The target is an HTH cro/C1-type domain-containing protein from Thermoplasmata.

Target sequence: MTFKTPCEKIVWNLLPAIRRELAISLINKQKLSQKEVAEKLGISEAAVSRYINGKRGGLGILKNEKVKNQIDKSAKKIINGNEEIVIKETCQVCKLLQTNEILIDIA

Starting nanobody, numbered sequentially along the chain: QVQLQESGGGLVQAGGSLRLSCAASGNTRSIGASGWYRQAPGKEREFVAGIVPGLALYADSVKGRFTISRDNAKNTVYLQMNSLKPEDTAVYYCAAMDLRTEERYWGQGTQVTVSS

The predicted pose of the binder on its target:
């Protein structure tokens, strides 16, 4: 999808980008199957596969070390939690970006 | 399915204020991002403001004058528009995105007319 401004790109792509990075962390670091990730995040297995195979563009949020660390911490919490935890952790990553004034590089 | 309905538009004098509302109904539990667009006659629709958890973003032309907010209990997103200018005259559209499906939904629009 083509967006005209950086702010527009951020609004519509930030949460999908966070969800993709959570999925990647759950697979690679927490060793969940794609089916388990789909169930935890409330998305289709097809969507998980597209995230893992890099079919969707990224926002470059992993360029920041604090964001990388928070993604991995949040993935661990999602394993042991419920739907409320997924929402809470997604919001926490989003707030971390704002609190640290991290520039979101949207290609 | 999600339905969005804008309200609060109207005629206002330059320098005045309006508050737009965007009420969401249907399967709203996973709406994660919302925003406002506007379209003046003969122009392309343009982004005005957007909101995600913990972050509100604005087009440069409205920064400091407009404020987007969300009331999760009411499933409603607001656009407070202050210090209105004739250039703000447009149909304003609400948009929202379902976090699970990444589908975007659009309202039908509400007219804002700012007279000089």
């Amino acid at each position: 999808m083509t967006f005209k401004t950086p702010c527009e790109k951020i609004v519509w792509n930030l949460l999908p980008a966070i969800r993709r990075e959570l999925a990647i962390s759950l697979i690679n670091k927490q060793k969940l199957s794609q089916k388990e990730v789909a169930e935890k995040l409330g998305i289709s297995e097809a969507a998980v596969s597209r995230y893992i195979n890099g079919k969707r563009g990224g926002l470059g949020i992993l360029k920041n070390e604090k964001v990388k660390n928070q993604i991995d911490k949040s993935a661990k919490k999602i394993i042991n939690g419920n739907e409320e935890i997924v929402i809470k952790e997604t919001c926490q990553v989003c707030k971390l970006l704002q609190t640290n004034e991290i520039l979101i590089d949207i290609a | 399915q999600v339905q969005l309905q804008e309200s609060g538009g109207g005629l206002v004098q330059a320098g005045g204020s309006l508050r737009l509302s965007c009420a969401a109904s249907g399967n709203t539990r996973s709406i994660g991002a919302s925003g406002w667009y506007r379209q003046a006659p003969g122009k392309e629709r343009e982004f005005v403001a957007g909101i995600v958890p913990g972050l509100a973003l604005y087009a440069d032309s409205v920064k400091g004058r407009f404020t987007i907010s969300r009331d999760n209990a009411k499933n409603t997103v607001y656009l407070q528009m202050n210090s209105l200018k004739p250039e703000d005259t447009a149909v304003y559209y609400c948009a929202a995105m379902d976090l699970r499906t990444e589908e975007r939904y659009w309202g039908q629009g509400t007219q804002v007319t700012v007279s000089s």

All structures and binding outcomes here are predictions from modelled complexes, not measurements.

The first mutant changes binder Gly50 to Pro, Ile51 to Gln and Arg100 to Thr. Gly50 and Ile51, in CDR2, graze target Val11, while Arg100, in CDR3, hydrogen-bonds to the target's Gly42 backbone. Per the model, binding moves sharply downward from the starting design, which remains the reference. No reliable pose emerges, though proline may distort the CDR2 strand.

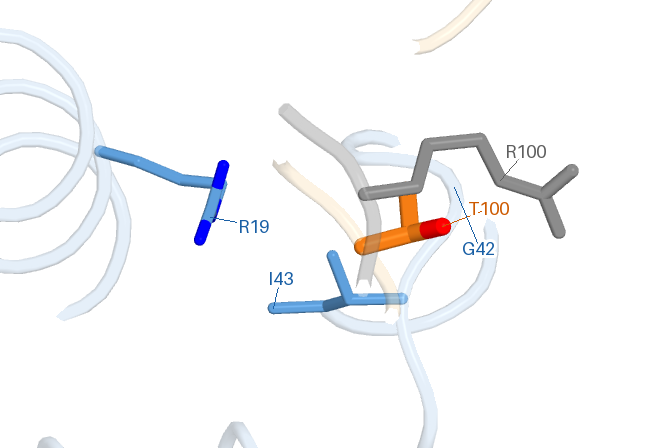
Arg100 to Thr, overlaid on the reference pose near target Arg19, Gly42 and Ile43, with the old side chain gray, the new orange and the target blue. Each close-up shows one of several predicted models, with close polar atoms joined by dashes; the discussion ignores those that don't recur across predictions.

Next, Ile51 goes to Val, Val52 to Pro and Glu102 to Arg. Val52 rests on target Leu15 and Cys94, and Glu102 contacts target Pro16, Arg19 and Tyr51. The resulting binder is predicted to grip far less firmly and has no dependable pose. Reversing the charge beside target Arg19 is one plausible cause.

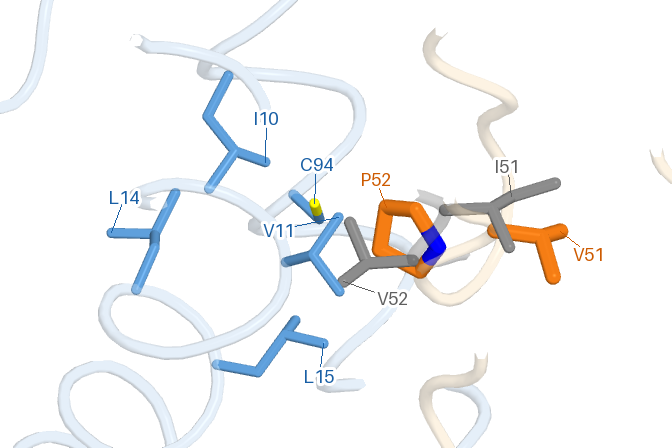
Val52 to Pro and Ile51 to Val near target Val11, Leu15 and Cys94.

Leu57 to Phe comes with Leu99 to Ile and Arg100 to Lys. Leu57 covers target Cys7, Ile10 and Val11, Leu99 meets target Leu15 and Arg19, and Arg100 binds the Gly42 backbone. The predicted outcome is a gain in binding, making this mutant the reference. Phe57 and Ile99 keep their partners, while Lys100 forms a salt bridge with target Glu83. That charge pair and fuller hydrophobic coverage at position 57 may both contribute.

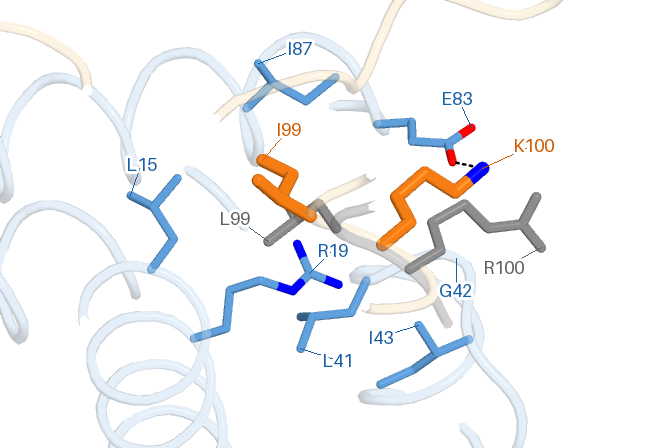
Arg100 to Lys and Leu99 to Ile near target Leu15, Arg19, Gly42 and Glu83.

Another mutant changes Ala33 to Glu, Gly54 to Ile and Leu55 to Phe. Ala33, in CDR1, lies against target Trp12, and the other two contact target Gln98. Modelled binding comes out much weaker than for the reference, without a trustworthy pose. Burying a carboxylate against the tryptophan could be costly, as could crowding CDR2.

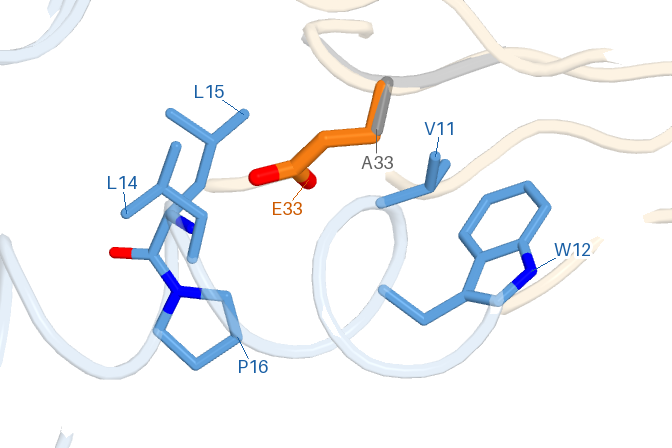
Ala33 to Glu, overlaid on the reference pose near target Trp12 and Leu15.

Gly32 to Met is paired with Met97 to Gln. Gly32 only brushes target Leu15, while Met97 sits on target Trp12 and Pro16. The predicted effect on binding is an improvement, and both replacements enter the reference. Met32 reaches target Ile87 and Cys91, and Gln97 hydrogen-bonds to the Trp12 backbone while still packing on that residue. These additions apparently outweigh a lost hydrogen bond between binder Gly54 and target Gln98.

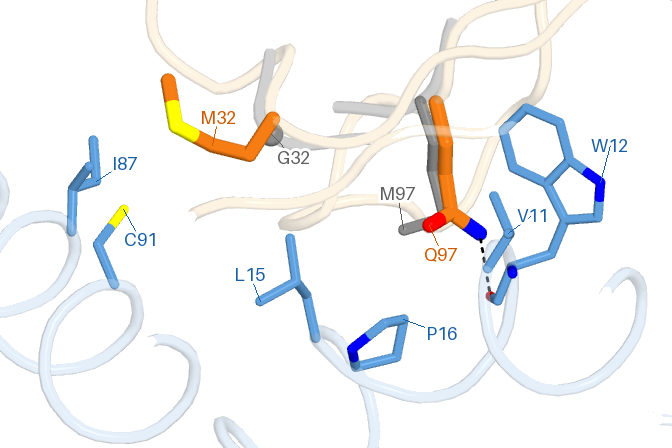
Met97 to Gln and Gly32 to Met near target Trp12, Ile87 and Cys91.

Gly35 then becomes Gln, Ile51 becomes Leu and Ile99 reverts to Leu. The first two skim target Trp12 and Val11, respectively, and Ile99 engages target Leu15 and Arg19. In the model, binding falls steeply. Gln35 presses on Val11 and Trp12, but Leu99 loses the backbone hydrogen bond to Arg19, and binder Ala33 leaves Trp12. The added bulk at position 35 may displace neighbouring contacts.

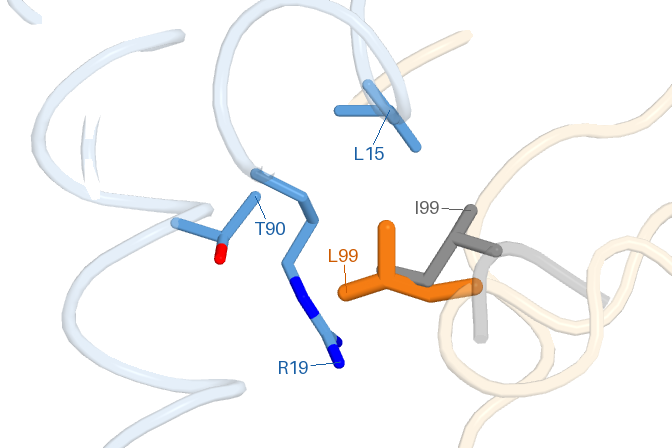
Ile99 to Leu near target Leu15, Arg19 and Thr90.

Gly50 to Ser accompanies Ile99 to Arg and Lys100 to Ala. Gly50 borders target Val11, Ile99 lies on target Leu15 and Arg19, and Lys100 pairs with target Glu83. This binder is expected to hold far less firmly than the reference, and its pose is unresolved. Placing a positive charge beside Arg19 while removing the Glu83 partner is probably unfavorable.

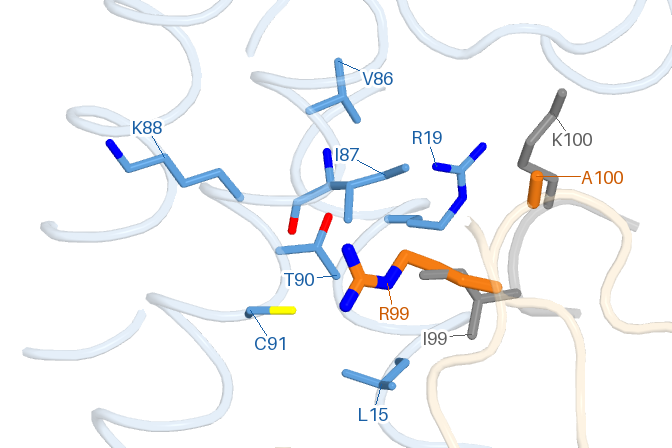
Ile99 to Arg and Lys100 to Ala, overlaid on the reference pose near target Leu15, Arg19 and Ile87.

The next replacements are Arg29 to Ser, Phe57 to Leu and Arg104 to Ser. Arg29 grazes target Ile87, Phe57 covers the target's Cys7, Ile10 and Val11 patch, and Arg104 leans on target Trp12. The computed outcome is a loss of binding. Leu57 reaches the same patch with a smaller side chain, and Ser104 gives up Trp12, so reduced packing is a likely cause.

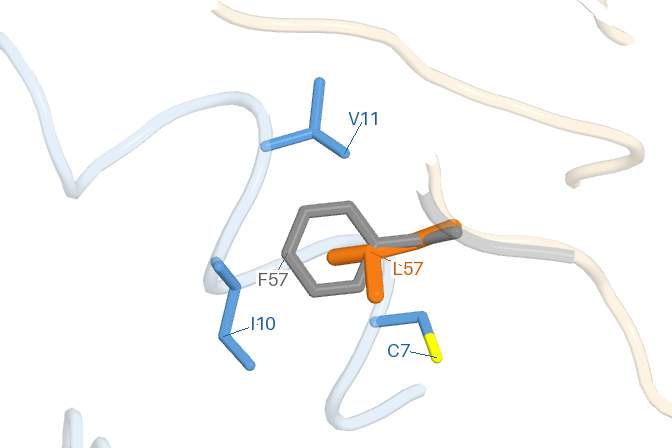
Phe57 to Leu near target Cys7, Ile10 and Val11.

Pro53 to Trp is combined with Arg104 to Lys. Pro53 nestles among target Leu15, Cys91, Cys94 and Lys95, and Arg104 contacts target Trp12. Predicted binding is much weaker than for the reference. Lys104 retains Trp12, but Trp53 packs only on target Ile87 and Cys91, and binder Val52 loses Cys94. The indole seems too large for the site that proline fills.

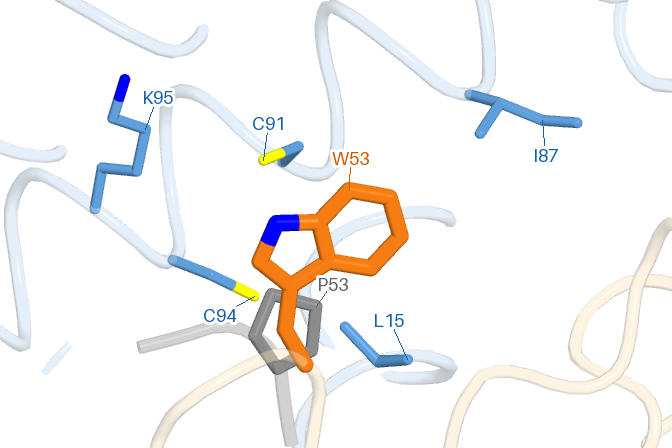
Pro53 to Trp near target Ile87, Cys91 and Cys94.

A further mutant carries Ser30 to Glu, Gly54 to Leu and Ile99 to Leu. Ser30 lightly touches target Ile87, Gly54 skirts target Lys95 and Gln98, and Ile99 meets target Leu15 and Arg19. The modelled effect is a large reduction in binding. Glu30 pairs with Arg19 but approaches the like charge of target Glu83. Leu54 gains contacts, yet binder Val52 and Pro53 lose some, and Leu99 lacks the Arg19 hydrogen bond. Repulsion and shifted loops may share the blame.

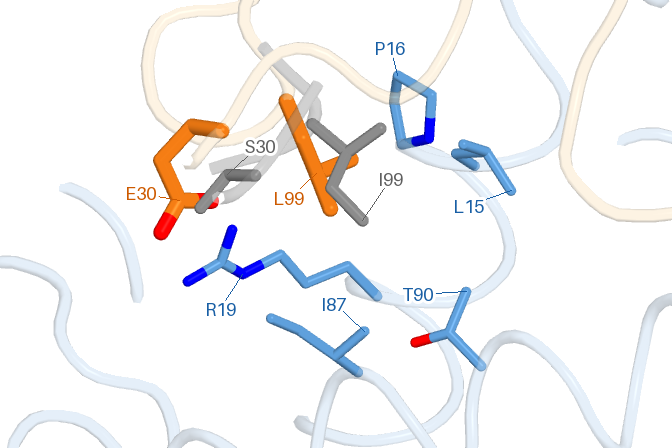
Ile99 to Leu and Ser30 to Glu near target Leu15, Arg19 and Ile87.

Gly50 to Ser recurs alongside Gln97 to Gly. Gly50 sits beside target Val11, and Gln97 packs against and hydrogen-bonds to target Trp12. Per the model, binding drops far below the reference, and no convincing pose forms. Glycine removes the side chain facing Trp12, although every mutant altering Gly50 also lacks a reliable pose.

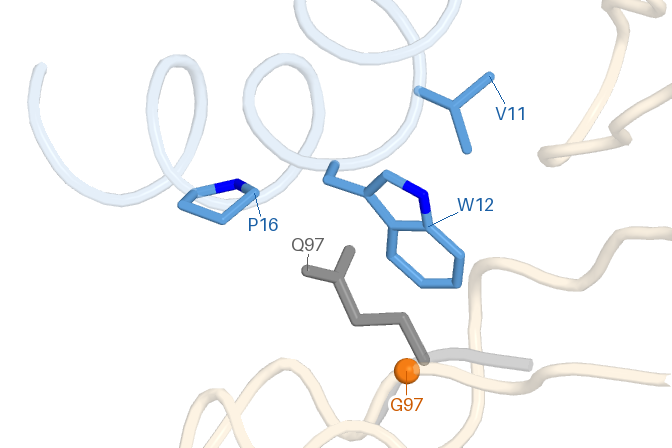
Gln97 to Gly near target Val11, Trp12 and Pro16.

Pro53 to Tyr, Phe57 to Met and Ala96 to Glu are tested together. Pro53 fills the site between target Leu15 and Lys95, Phe57 covers the Val11 patch, and Ala96 hardly touches target Trp12. The predicted grip is far less firm. Met57 and Glu96 keep their partners, but Tyr53 retains only target Cys91 and Cys94, and binder Ile99 loses its hydrogen bond. Again, an aromatic ring appears to fit poorly at position 53.

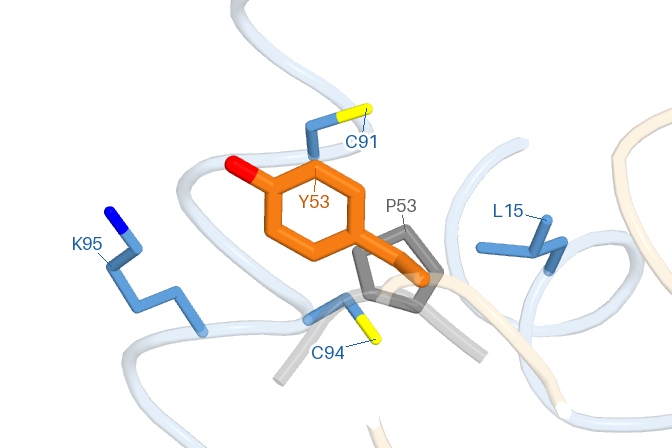
Pro53 to Tyr near target Leu15, Cys91, Cys94 and Lys95.

Val52 then changes to Thr, Tyr58 to Leu and Glu102 to Gln. Val52 contacts target Val11, Leu15 and Cys94, and Tyr58 brushes target Cys7. Glu102 rests on target Pro16 and, in this reference, pairs with Arg20. The expected outcome is a loss of binding. Thr52 keeps only Val11, suggesting that a hydroxyl suits this hydrophobic site poorly, and neutral Gln102 forfeits the salt bridge.

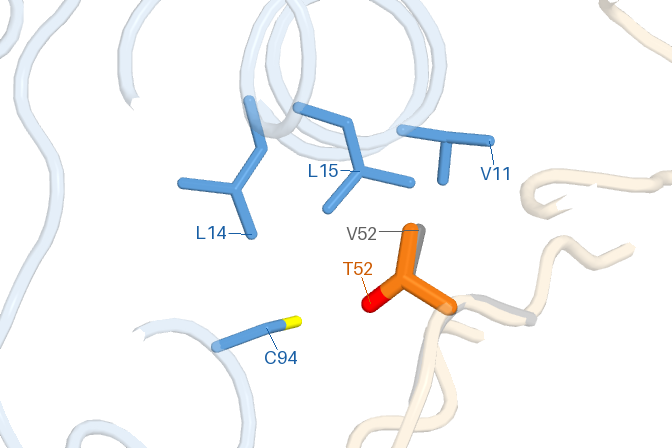
Val52 to Thr near target Val11, Leu15 and Cys94.

Gly54 to Val is joined by Lys100 to Arg. Gly54 lies at the edge of target Lys95 and Gln98, and Lys100 engages target Gly42 and Glu83. Computed binding comes out weaker than for the reference. Arg100 preserves the lysine's contacts, while Val54 packs on target Cys94, Lys95 and Gln98 as binder Val52 and Pro53 lose Cys94. A side chain at position 54 probably pushes its neighbours out of place.

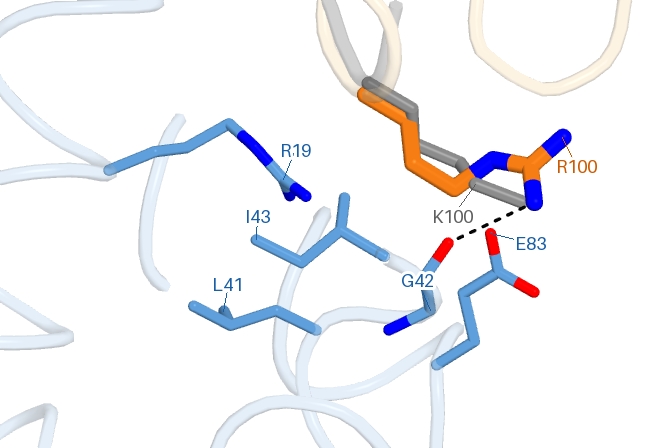
Lys100 to Arg near target Gly42 and Glu83.

The following mutant has Arg29 to Ile and Leu55 to Asn. Arg29 grazes target Ile87, and Leu55 rests on target Gln98. The predicted effect on binding is essentially neutral, and the reference stands. Ile29 makes only marginal contact, while Asn55 hydrogen-bonds to the target's Cys94 backbone and touches Gln98 and Leu103. The new bond may merely offset the cost of desolvating an amide.

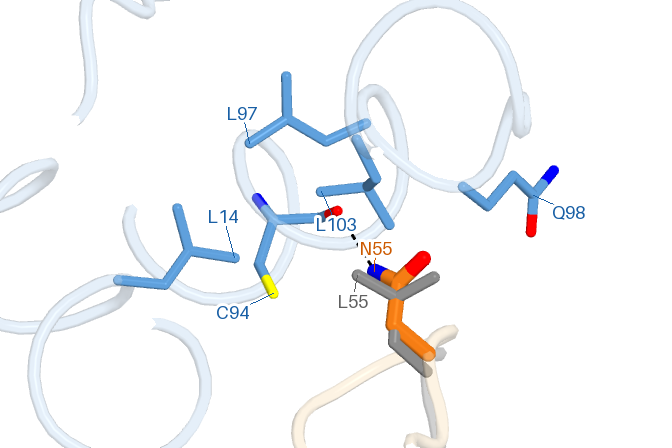
Leu55 to Asn near target Cys94, Gln98 and Leu103.

Met32 reverts to Gly as Phe57 becomes Ile. Met32 packs against target Ile87 and Cys91, and Phe57 against target Cys7, Ile10 and Val11. Modelled binding moves downward. Gly32 loses both partners, and Ile57 offers less surface to the same patch, so the interface probably buries less hydrophobic area.

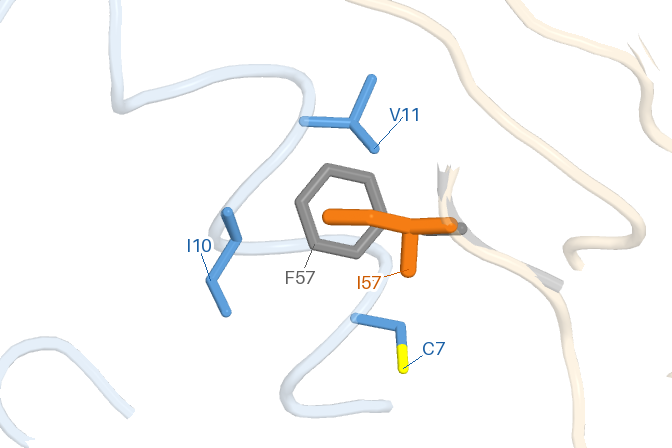
Phe57 to Ile near target Cys7, Ile10 and Val11.

Arg29 to Gly is paired with Glu102 to Tyr. Arg29 skims target Ile87, and Glu102 meets target Pro16 and Arg20. The mutant is predicted to grip less firmly than the reference. Tyr102 keeps Pro16 and hydrogen-bonds to target Tyr51, which may not repay the lost salt bridge, though Gly29 could also loosen CDR1.

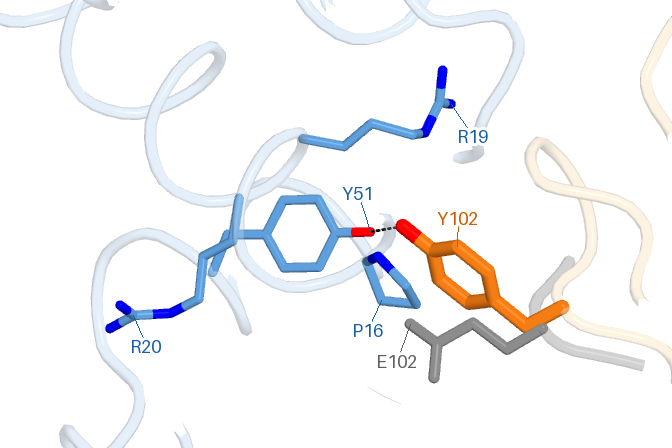
Glu102 to Tyr near target Pro16, Arg20 and Tyr51.

Phe57 to Ser comes with Ala96 to Tyr. Phe57 spans target Cys7, Ile10 and Val11, whereas Ala96 only borders target Trp12. The computed outcome is a large loss of binding. Ser57 hydrogen-bonds to the Cys7 backbone but abandons Ile10 and Val11, and Tyr96 adds no contact. Uncovering the hydrophobic patch is a likely cause.

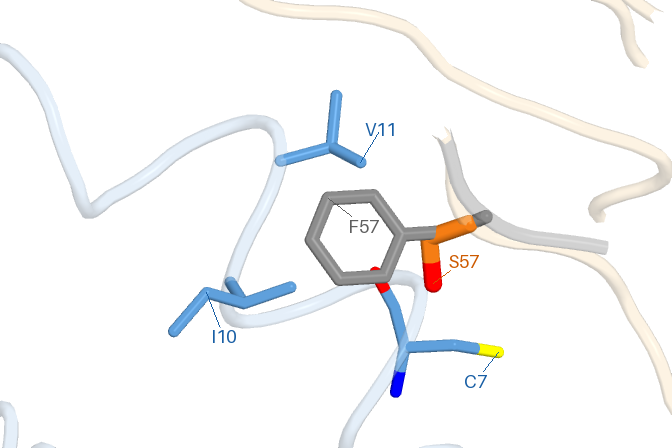
Phe57 to Ser near target Cys7, Ile10 and Val11.

Ser30 to Asn, Ala56 to Thr and Arg104 to Phe form the next mutant. Ser30 brushes target Ile87, Ala56 has no stable contact, and Arg104 lies on target Trp12. Predicted binding comes out stronger, and this mutant becomes the reference. Phe104 packs with target Met1, Phe3 and Trp12, and binder Trp106 also reaches Met1. Asn30 and Arg29 settle on Ile87, Arg29 pairs with target Glu83, and Thr56 stays clear. Both the aromatic cluster and closer CDR1 packing plausibly help.

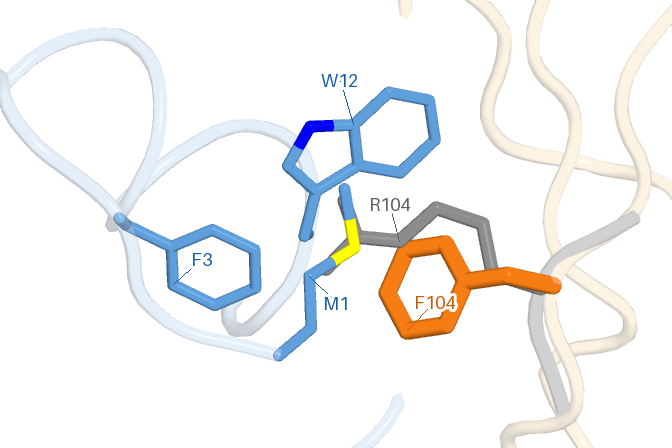
Arg104 to Phe near target Met1, Phe3 and Trp12.

This reference is the best design overall and is predicted to bind far better than the start, with a confidently modelled interface. It carries Asn30, Met32, Thr56, Phe57, Gln97, Ile99, Lys100 and Phe104.

Final sequence: QVQLQESGGGLVQAGGSLRLSCAASGNTRNIMASGWYRQAPGKEREFVAGIVPGLTFYADSVKGRFTISRDNAKNTVYLQMNSLKPEDTAVYYCAAQDIKTEEFYWGQGTQVTVSS

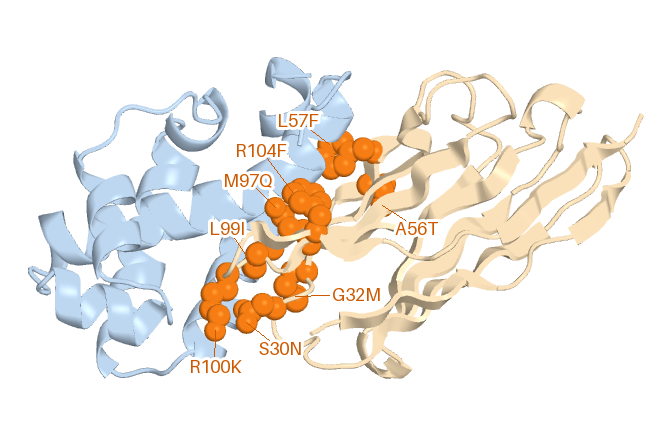
The final complex, with the target pale blue, the binder pale orange and side chains differing from the start as orange spheres.

Because the replacements were made in groups, individual preferences remain inferences. The predictions favor enclosing target Trp12 with small Ala33, hydrogen-bonding Tyr37 and Gln97, and aromatic Phe104. The target's Cys7, Ile10 and Val11 patch suits a large hydrophobic ring at binder position 57, beside framework Phe47. Around target Leu15, Ile87, Cys91 and Cys94, the favored binder residues are compact Val52 and Pro53, flexible Met32 and branched Ile99. Charge helps at the margins, with positive binder residues 29 and 100 facing target Glu83, binder Glu44 facing target Lys4, and an acid at 102 near the target's arginines, although that salt bridge is absent from the final model.

The predictions disfavor replacing binder Gly35, Gly50 or Gly54, placing aromatics at 53 or bulk at 96, and shrinking 32 or 57. They also argue against acids at 30 or 33 and arginine at 99 or 102. New contacts tend not to pay when they displace the existing hydrophobic packing.